# Editing a nanobody against an EthD domain protein

The target was an EthD domain-containing protein from Mycobacteriales, possibly a single domain of a longer chain. The binding site combined a helical face, a strand and neighbouring loops.

Target sequence: MADGLFLAFTHPSSPDLEGEMNRWYTECHLPEILRLDGVTSASRFRSLDLDPDFRYLAAYSLRGDDLHEIVCRIFADGPNRTPTEATRRRPPTAFKLYEFLETQRG

Starting nanobody (VHH): QLQLVESGGGLVQAGGSLRLSCTASGSLFWLGWFRQGPGKEREFVAYINGRSGRLYYADSVKGRFTISRDNAKNTLYLQMNSLKSEDTAVYYCAAVVRGRVLRLVWGKGTRVTVSS

Predicted structure:
């Protein structure tokens, strides 16, 4: 069993669609991804540095025997999920996968 | 740059068979096969779990299509039997490629037309 973090860096298609993107994430996208085996939580963040390409970050906690297989499951499930026109396609969403190492508390 | 190349599409009569191939030029994790019919959205067809070997099929193709792979040839296959007119579509293979970021990569597609 391994714990990991799957990151999706995204941007709205236009300023006018930013609200729609946020509603879609909350009402459709996060719940739909959370239903998949191995996805244990979903959190969203907004850039405070006015990032022109990746204003938003979705972070998914993963747990399973093979973290890449969970990511493959998320990608393969795409046609089963609610689509949106509110996320920008150029540049495309950037994804990263990390394995958990430790937590310290301060 | 990693590329996925599909082949094996063509025109076939209903009830016939085709075998699609998808060959990759580099290291990847196979996702499976998807398709897009005329005027429709892209839909899932078949997936193979790289670790467990577990196979998943869309309900519309269960019992008729078989996904497999040949690791030595870095090739993914879709055997399509008992073809129906509703199977007419452009078929795409897909994979996840590791790098600075994970990337979902699609092939350019191979057309399958099923005539009555």
């Amino acid at each position: 069993m391994a714990d990991g973090l799957f990151l999706a860096f995204t941007h709205p298609s236009s300023p006018d669609l930013e609200g729609e993107m946020n509603r879609w994430y909350t009402e459709c996208h996060l719940p739909e991804i959370l239903r998949l085996d191995g996805v244990t939580s979903a959190s969203r963040f907004r850039s405070l540095d006015l990032d022109p390409d990746f204003r938003y970050l979705a972070a998914y906690s993963l747990r399973g025997d093979d973290l890449h297989e969970i990511v493959c499951r998320i990608f393969a499930d795409g046609p089963n999920r609610t689509p949106t026109e509110a996320t920008r396609r150029r540049p495309p969403t950037a994804f990263k996968l990390y394995e958990f190492l430790e937590t310290q508390r301060g | 740059q990693l590329q996925l190349v599909e082949s094996g599409g063509g025109l076939v009569q209903a009830g016939g068979s085709l075998r699609l191939s998808c060959t990759a030029s580099g290291s990847l994790f196979w996702l499976g096969w998807f398709r897009q019919g005329p005027g429709k959205e892209r839909e899932f067809v078949a997936y193979i779990n790289g670790r467990s070997g577990r196979l998943y099929y869309a309900d519309s193709v269960k019992g008729r299509f078989t996904i497999s792979r040949d690791n030595a040839k870095n090739t993914l296959y879709l055997q399509m039997n008992s073809l129906k007119s509703e199977d007419t579509a452009v078929y795409y293979c897909a994979a996840v490629v590791r790098g600075r970021v994970l990337r979902l990569v699609w092939g350019k597609g191979t057309r399958v037309t099923v005539s009555s």

The target's helical face ran from His68 to Pro79 and its strand from Ala94 to Leu97. At the start, nanobody residues Phe29, Leu31, Phe34, Phe44, Tyr47, Asn49 and Val96 met the helical face, while Val101 and Leu102 lay along the strand. Numbering is sequential along each chain and follows no antibody scheme. All structures and binding effects here were computed, and none was measured.

1. Changing the nanobody's Val101 to Tyr gave a better predicted binder, which became the baseline. Valine had touched only the target's Lys96, whereas tyrosine lay against Ala94, Phe95 and Lys96. The broad ring probably helped by covering more of the strand.

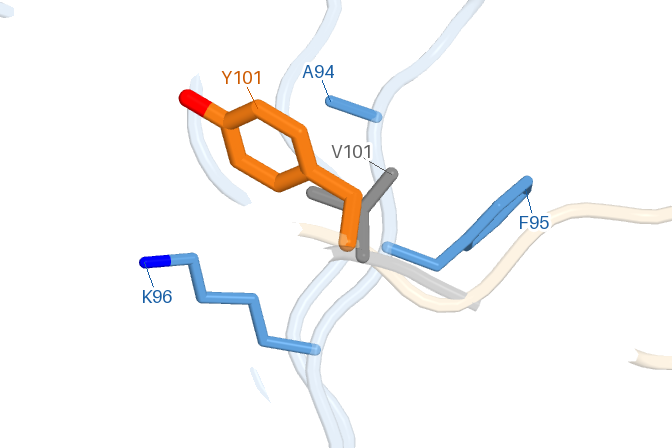
Val101 to Tyr beside target Ala94, Phe95 and Lys96, with the old side chain gray, the new one orange and target residues blue. These views use one predicted model apiece and draw its polar contacts as dashes; the text counts only contacts that most of the models share.

2. With Tyr101 to Arg, the variant ranked far lower, and tyrosine stayed. The nanobody could no longer be placed reliably on the target. A flexible, positive side chain may be a poor substitute for a ring beside the target's Lys96, which is also positive.

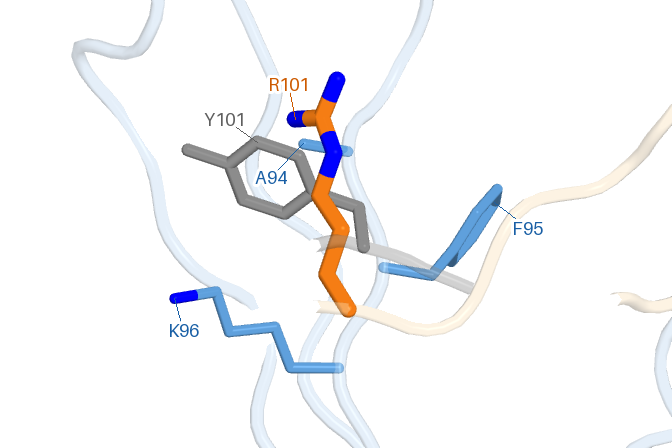
Tyr101 to Arg, with target Ala94, Phe95 and Lys96.

3. Phe29 to Tyr and Leu31 to Ile together ranked about level with the baseline and were not kept. Either ring at position 29 rested on the target's His68. Leu31 had touched Cys72, Phe75 and Ala76 on the target helix, while isoleucine made no lasting contact. The contacts did not explain why that loss cost so little.

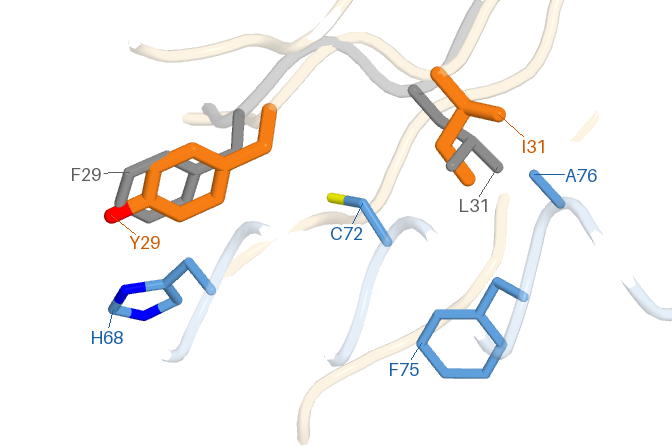
Leu31 to Ile and Phe29 to Tyr, near target His68, Cys72, Phe75 and Ala76.

4. The pair Phe29 to Val and Leu55 to Thr was superior by the score, and both edits entered the baseline. In this model valine gave up the ring's contact with target His68, and the nanobody's Arg51 left target Asp66. Position 55 had no stable contact before or after. These losses offered no clear reason for the gain, and neither edit could be credited alone.

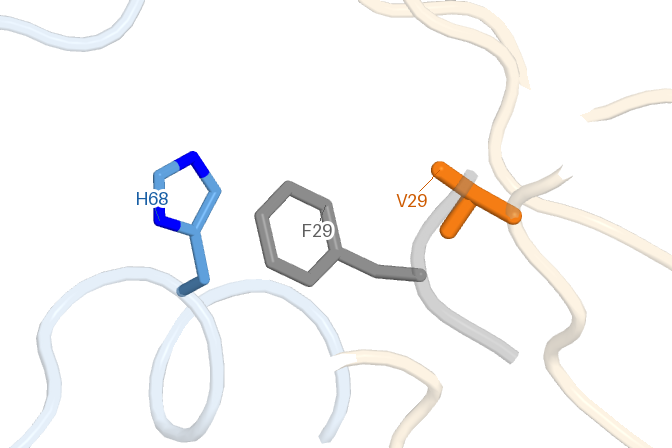
Phe29 to Val next to the target's His68.

5. A variant carrying Ser52 to Arg and Tyr56 to Lys was predicted to bind worse and was dropped. Serine had grazed target Asp66 and Glu69, and tyrosine had grazed Glu69, but neither new positive side chain engaged those acids. The nanobody's Tyr47 also lost its hydrogen bond to Glu69, and its Phe44 came off target Ala76, so the cost may have been indirect.

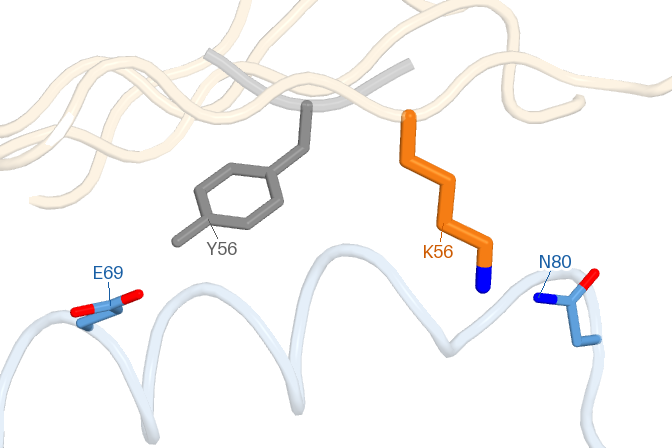
Tyr56 to Lys, with target Glu69 and Asn80.

6. Tyr47 to Ser with Arg51 to Asp made a poorer predicted binder, leaving the baseline unchanged. Tyrosine had hydrogen-bonded to target Glu69 and leaned on Cys72, whereas the short serine only brushed Glu69. Asp51 lost arginine's contact with target His68, and the nanobody's Phe34 and Phe44 parted from target Pro79 and Ala76, respectively. Lost reach and an added negative charge near target acids were both plausible causes.

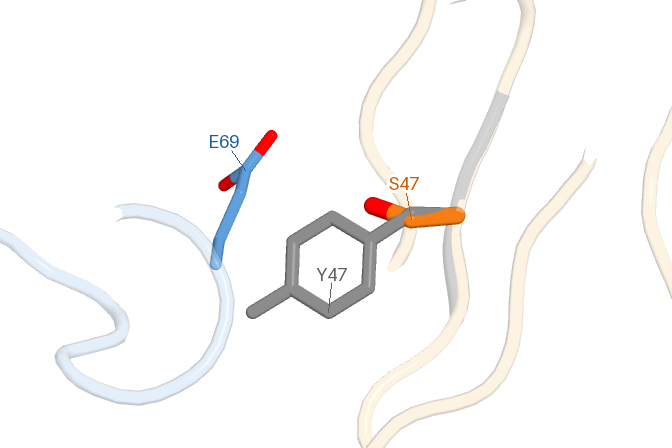
Tyr47 to Ser near target Glu69, with the old binder laid onto the new pose.

7. Combining Arg51 to Ile and Tyr101 to Asp was far inferior by the score, so neither was retained. No dependable pose emerged to replace one in which arginine met target His68 and tyrosine covered the strand. Aspartate could in principle pair with the target's Lys96, but it offers little packing surface, which may have mattered more.

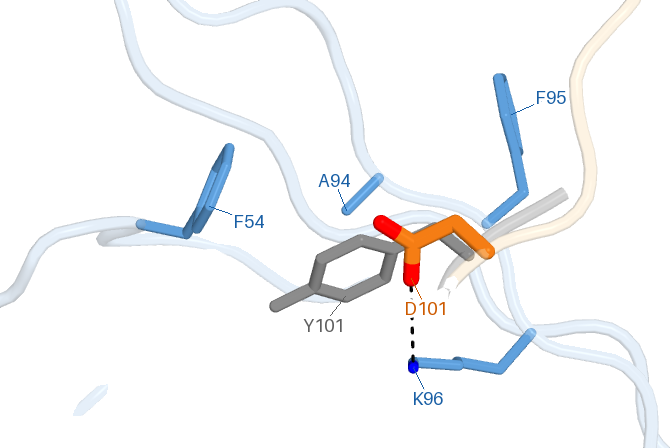
Tyr101 to Asp among target Phe54, Ala94, Phe95 and Lys96.

8. Trp30 to Phe and Arg103 to Gln produced a variant that ranked far higher and became the baseline. Tryptophan had made no consistent contact, but phenylalanine settled against target Cys72, Phe75 and Ala76. Gln103 just reached target Pro92, where arginine had held no contact. Elsewhere, the nanobody's Asn49 gained target Cys72 and its Tyr101 lost target Phe95. The smaller ring probably fitted the hydrophobic helical patch better, though the two edits were never separated.

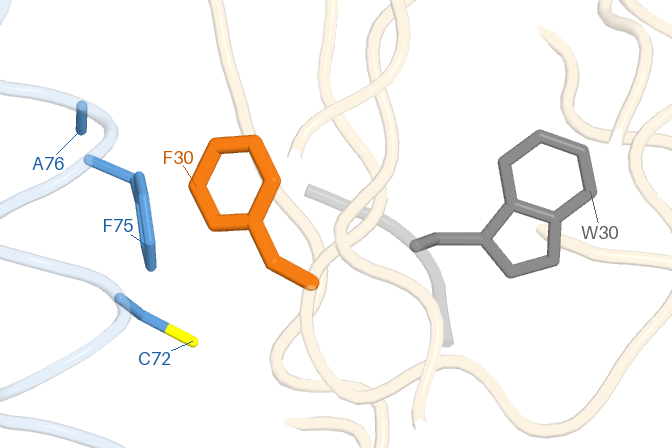
Trp30 to Phe, with target Cys72, Phe75 and Ala76.

9. Asn49 to Tyr plus Tyr101 to Arg was predicted to bind far worse, and the baseline held. Tyr49 touched target Glu69 and Cys72 but lacked asparagine's hydrogen bond to Glu69, while Arg101 kept the contacts with target Ala94 and Lys96. The nanobody's Leu31 gained target Cys72 and its Leu102 gained target Phe6, but Phe30 lost its whole helical patch. Bulk at position 49 may have displaced that ring, although Arg101 had already fared badly alone.

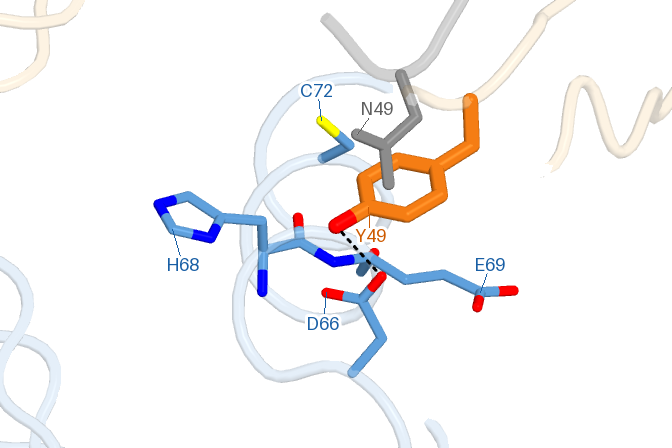
Asn49 to Tyr beside target Asp66, His68, Glu69 and Cys72.

10. The edits Arg54 to Phe and Leu102 to Ser yielded a far poorer predicted binder and were set aside. Arginine had rested on target Glu69, and leucine had joined target Phe95 through both packing and a backbone-to-backbone hydrogen bond. The variant's placement was uncertain. Serine can make the same backbone bond, so the missing hydrophobic side chain was a likely contributor.

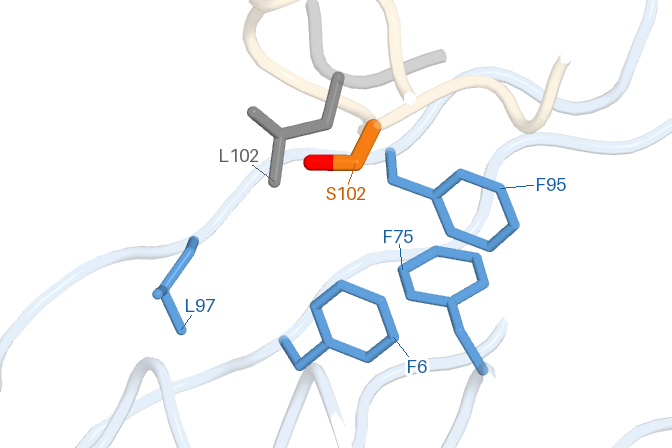
Leu102 to Ser with target Phe6, Phe75, Phe95 and Leu97, the variant laid onto the earlier design's pose.

11. Tyr47 to Phe alongside Leu102 to Trp ranked lower and was not adopted. Phe47 still met target Cys72 and Ala76, but without the hydroxyl it lost the hydrogen bond to Glu69. Trp102 preserved the backbone bond to target Phe95 and extended to His68 and Leu97, while the nanobody's Leu104 left target Phe75. The added surface apparently did not make up for the losses.

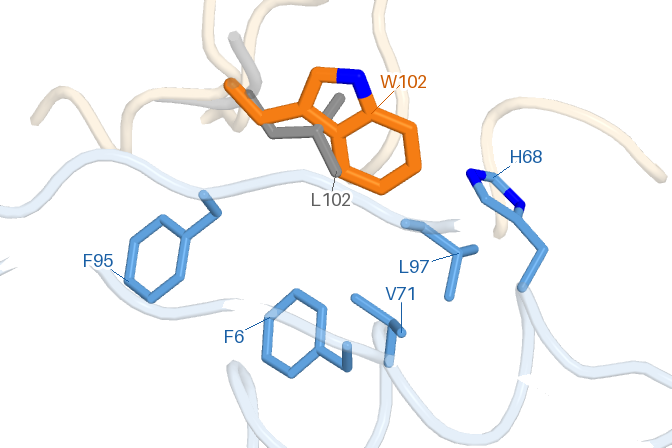
Leu102 to Trp amid target Phe6, His68, Val71, Phe95 and Leu97.

12. After Phe30 to Val and Leu102 to Gln, the nanobody was predicted to bind far worse, so the baseline stood. Modelling gave no trustworthy arrangement of the complex. Valine may have been too short to replace the ring on target Cys72, Phe75 and Ala76, and glutamine too polar to replace leucine on target Phe95.

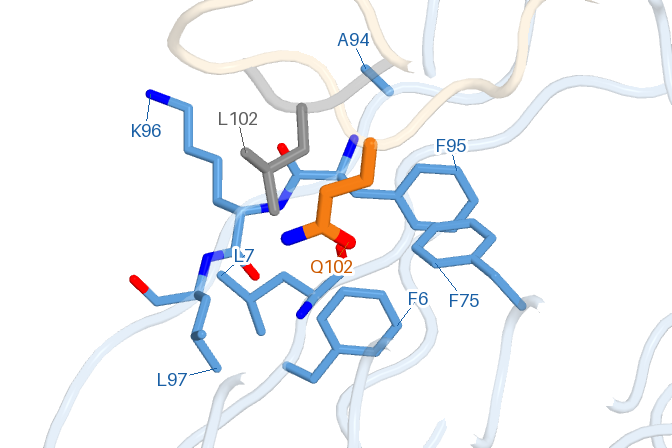
Leu102 to Gln with target Phe6, Leu7, Phe75 and Ala94 through Leu97, the variant overlaid on the earlier design's pose.

13. Arg51 to Tyr and Arg54 to Lys left the variant roughly equal by the score, and both arginines stayed. Tyrosine took over the contact with target His68, and lysine the one with target Glu69. Keeping the same partners, and the positive charge at position 54, probably made the exchange neutral.

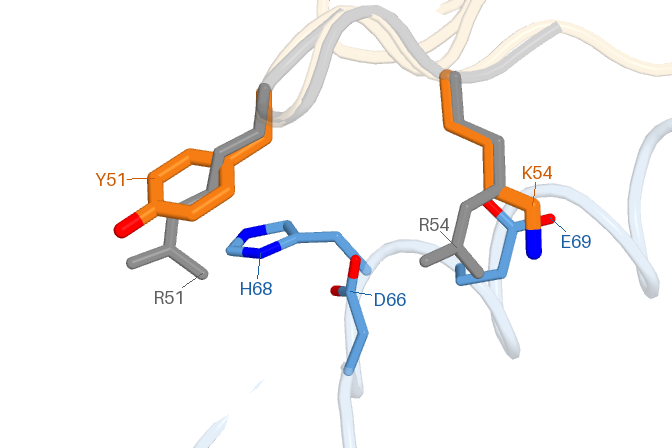
Arg51 to Tyr and Arg54 to Lys, near target Asp66, His68 and Glu69.

14. The single edit Leu104 to Ile ranked far lower and was discarded. Isoleucine still touched target Phe75, but the nanobody shifted. Its Phe30 lost target Phe75 and Ala76, its Glu41 and Arg42 replaced Phe34 against target Pro79, and its Leu102 gained Phe75. Isoleucine branches closer to the backbone than leucine, and that difference in shape may have upset the surrounding packing.

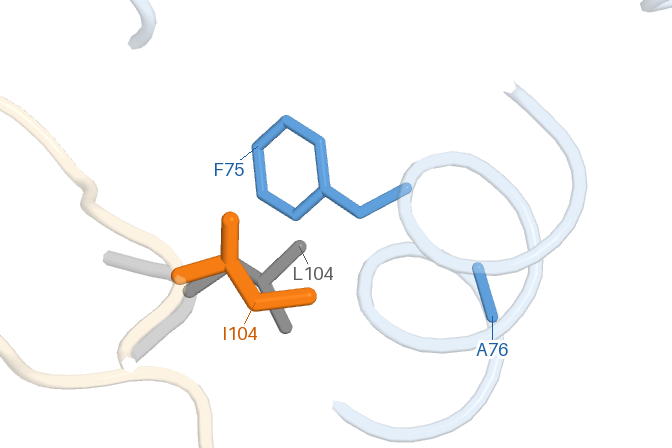
Leu104 to Ile by target Phe75 and Ala76, with the old binder overlaid on the new pose.

15. Arg51 to Ser with Ser52 to Thr was predicted to bind about as well as the baseline, which remained in place. Ser51 kept the contact with target His68 and added a hydrogen bond to it, while Thr52 skimmed target Asp66 as serine had. The new bond brought no evident benefit, perhaps because it only replaced bonds to water.

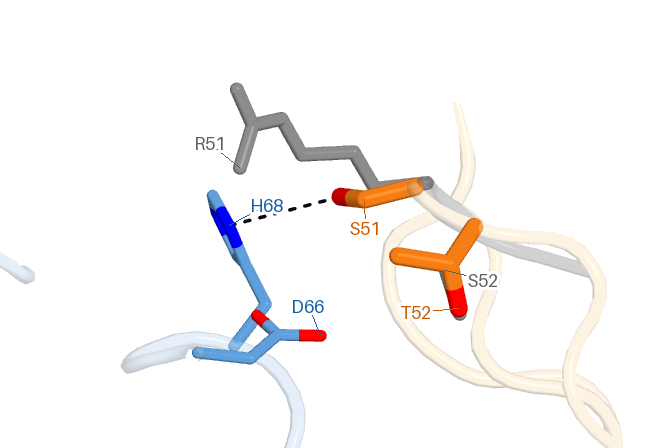
Arg51 to Ser and Ser52 to Thr, with target Asp66 and His68.

16. Pairing Tyr47 to Gln with Tyr101 to Ala proved far inferior by the score, and both tyrosines were kept. One ring had covered target Glu69, Cys72 and Ala76, and the other target Ala94 and Lys96. Without them no convincing pose was found, plausibly because packing was removed from helix and strand at once.

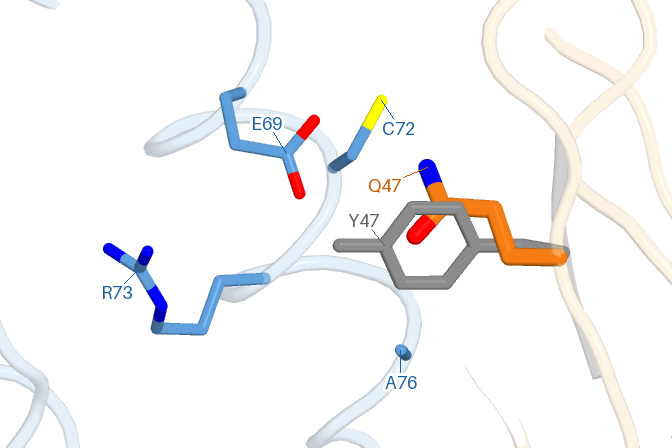
Tyr47 to Gln with target Glu69, Cys72, Arg73 and Ala76, the variant laid onto the earlier design's pose.

The best design overall was variant 8, which carried Phe29 to Val, Trp30 to Phe, Leu55 to Thr, Val101 to Tyr and Arg103 to Gln. It ranked far higher than the start, and its interface was modelled with confidence. In that model Val29 did touch the target's His68.

Final nanobody: QLQLVESGGGLVQAGGSLRLSCTASGSLVFLGWFRQGPGKEREFVAYINGRSGRTYYADSVKGRFTISRDNAKNTLYLQMNSLKSEDTAVYYCAAVVRGRYLQLVWGKGTRVTVSS

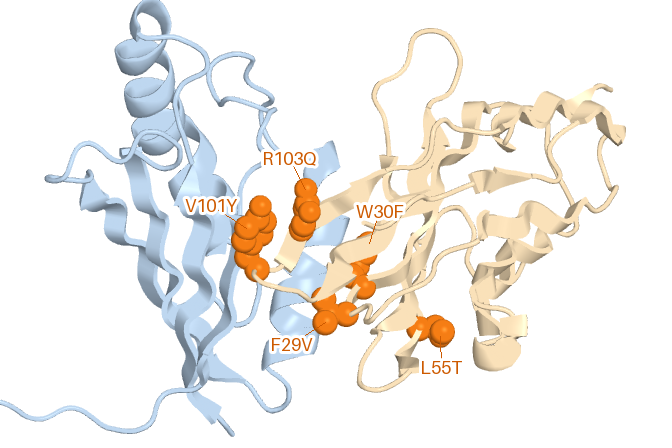
The final complex, with the target pale blue, the binder pale orange and side chains that differ from the start as orange spheres.

On the target's helical face, the predictions favored hydrophobic cover for Cys72, Phe75, Ala76 and Pro79, supplied by the nanobody's Phe30, Phe34, Phe44, Val96 and Leu104. They also favored hydrogen-bond donors for target Glu69, here Tyr47 and Asn49. Along the strand, the preferred binder residues were a tyrosine at 101, over target Ala94 and Lys96, and a leucine at 102, packed against and backbone-bonded to target Phe95. Binder position 51 was more forgiving, accepting tyrosine or serine alongside conservative edits at 54 or 52.

The clearest things to avoid, each tested alone, were arginine at binder position 101 and isoleucine at 104. With less certainty, paired edits argued against aspartate or alanine at 101, polar side chains at 102, valine at 30, a bulky ring at 49, added positive charges at 52 and 56, and giving up the ring or hydroxyl of Tyr47.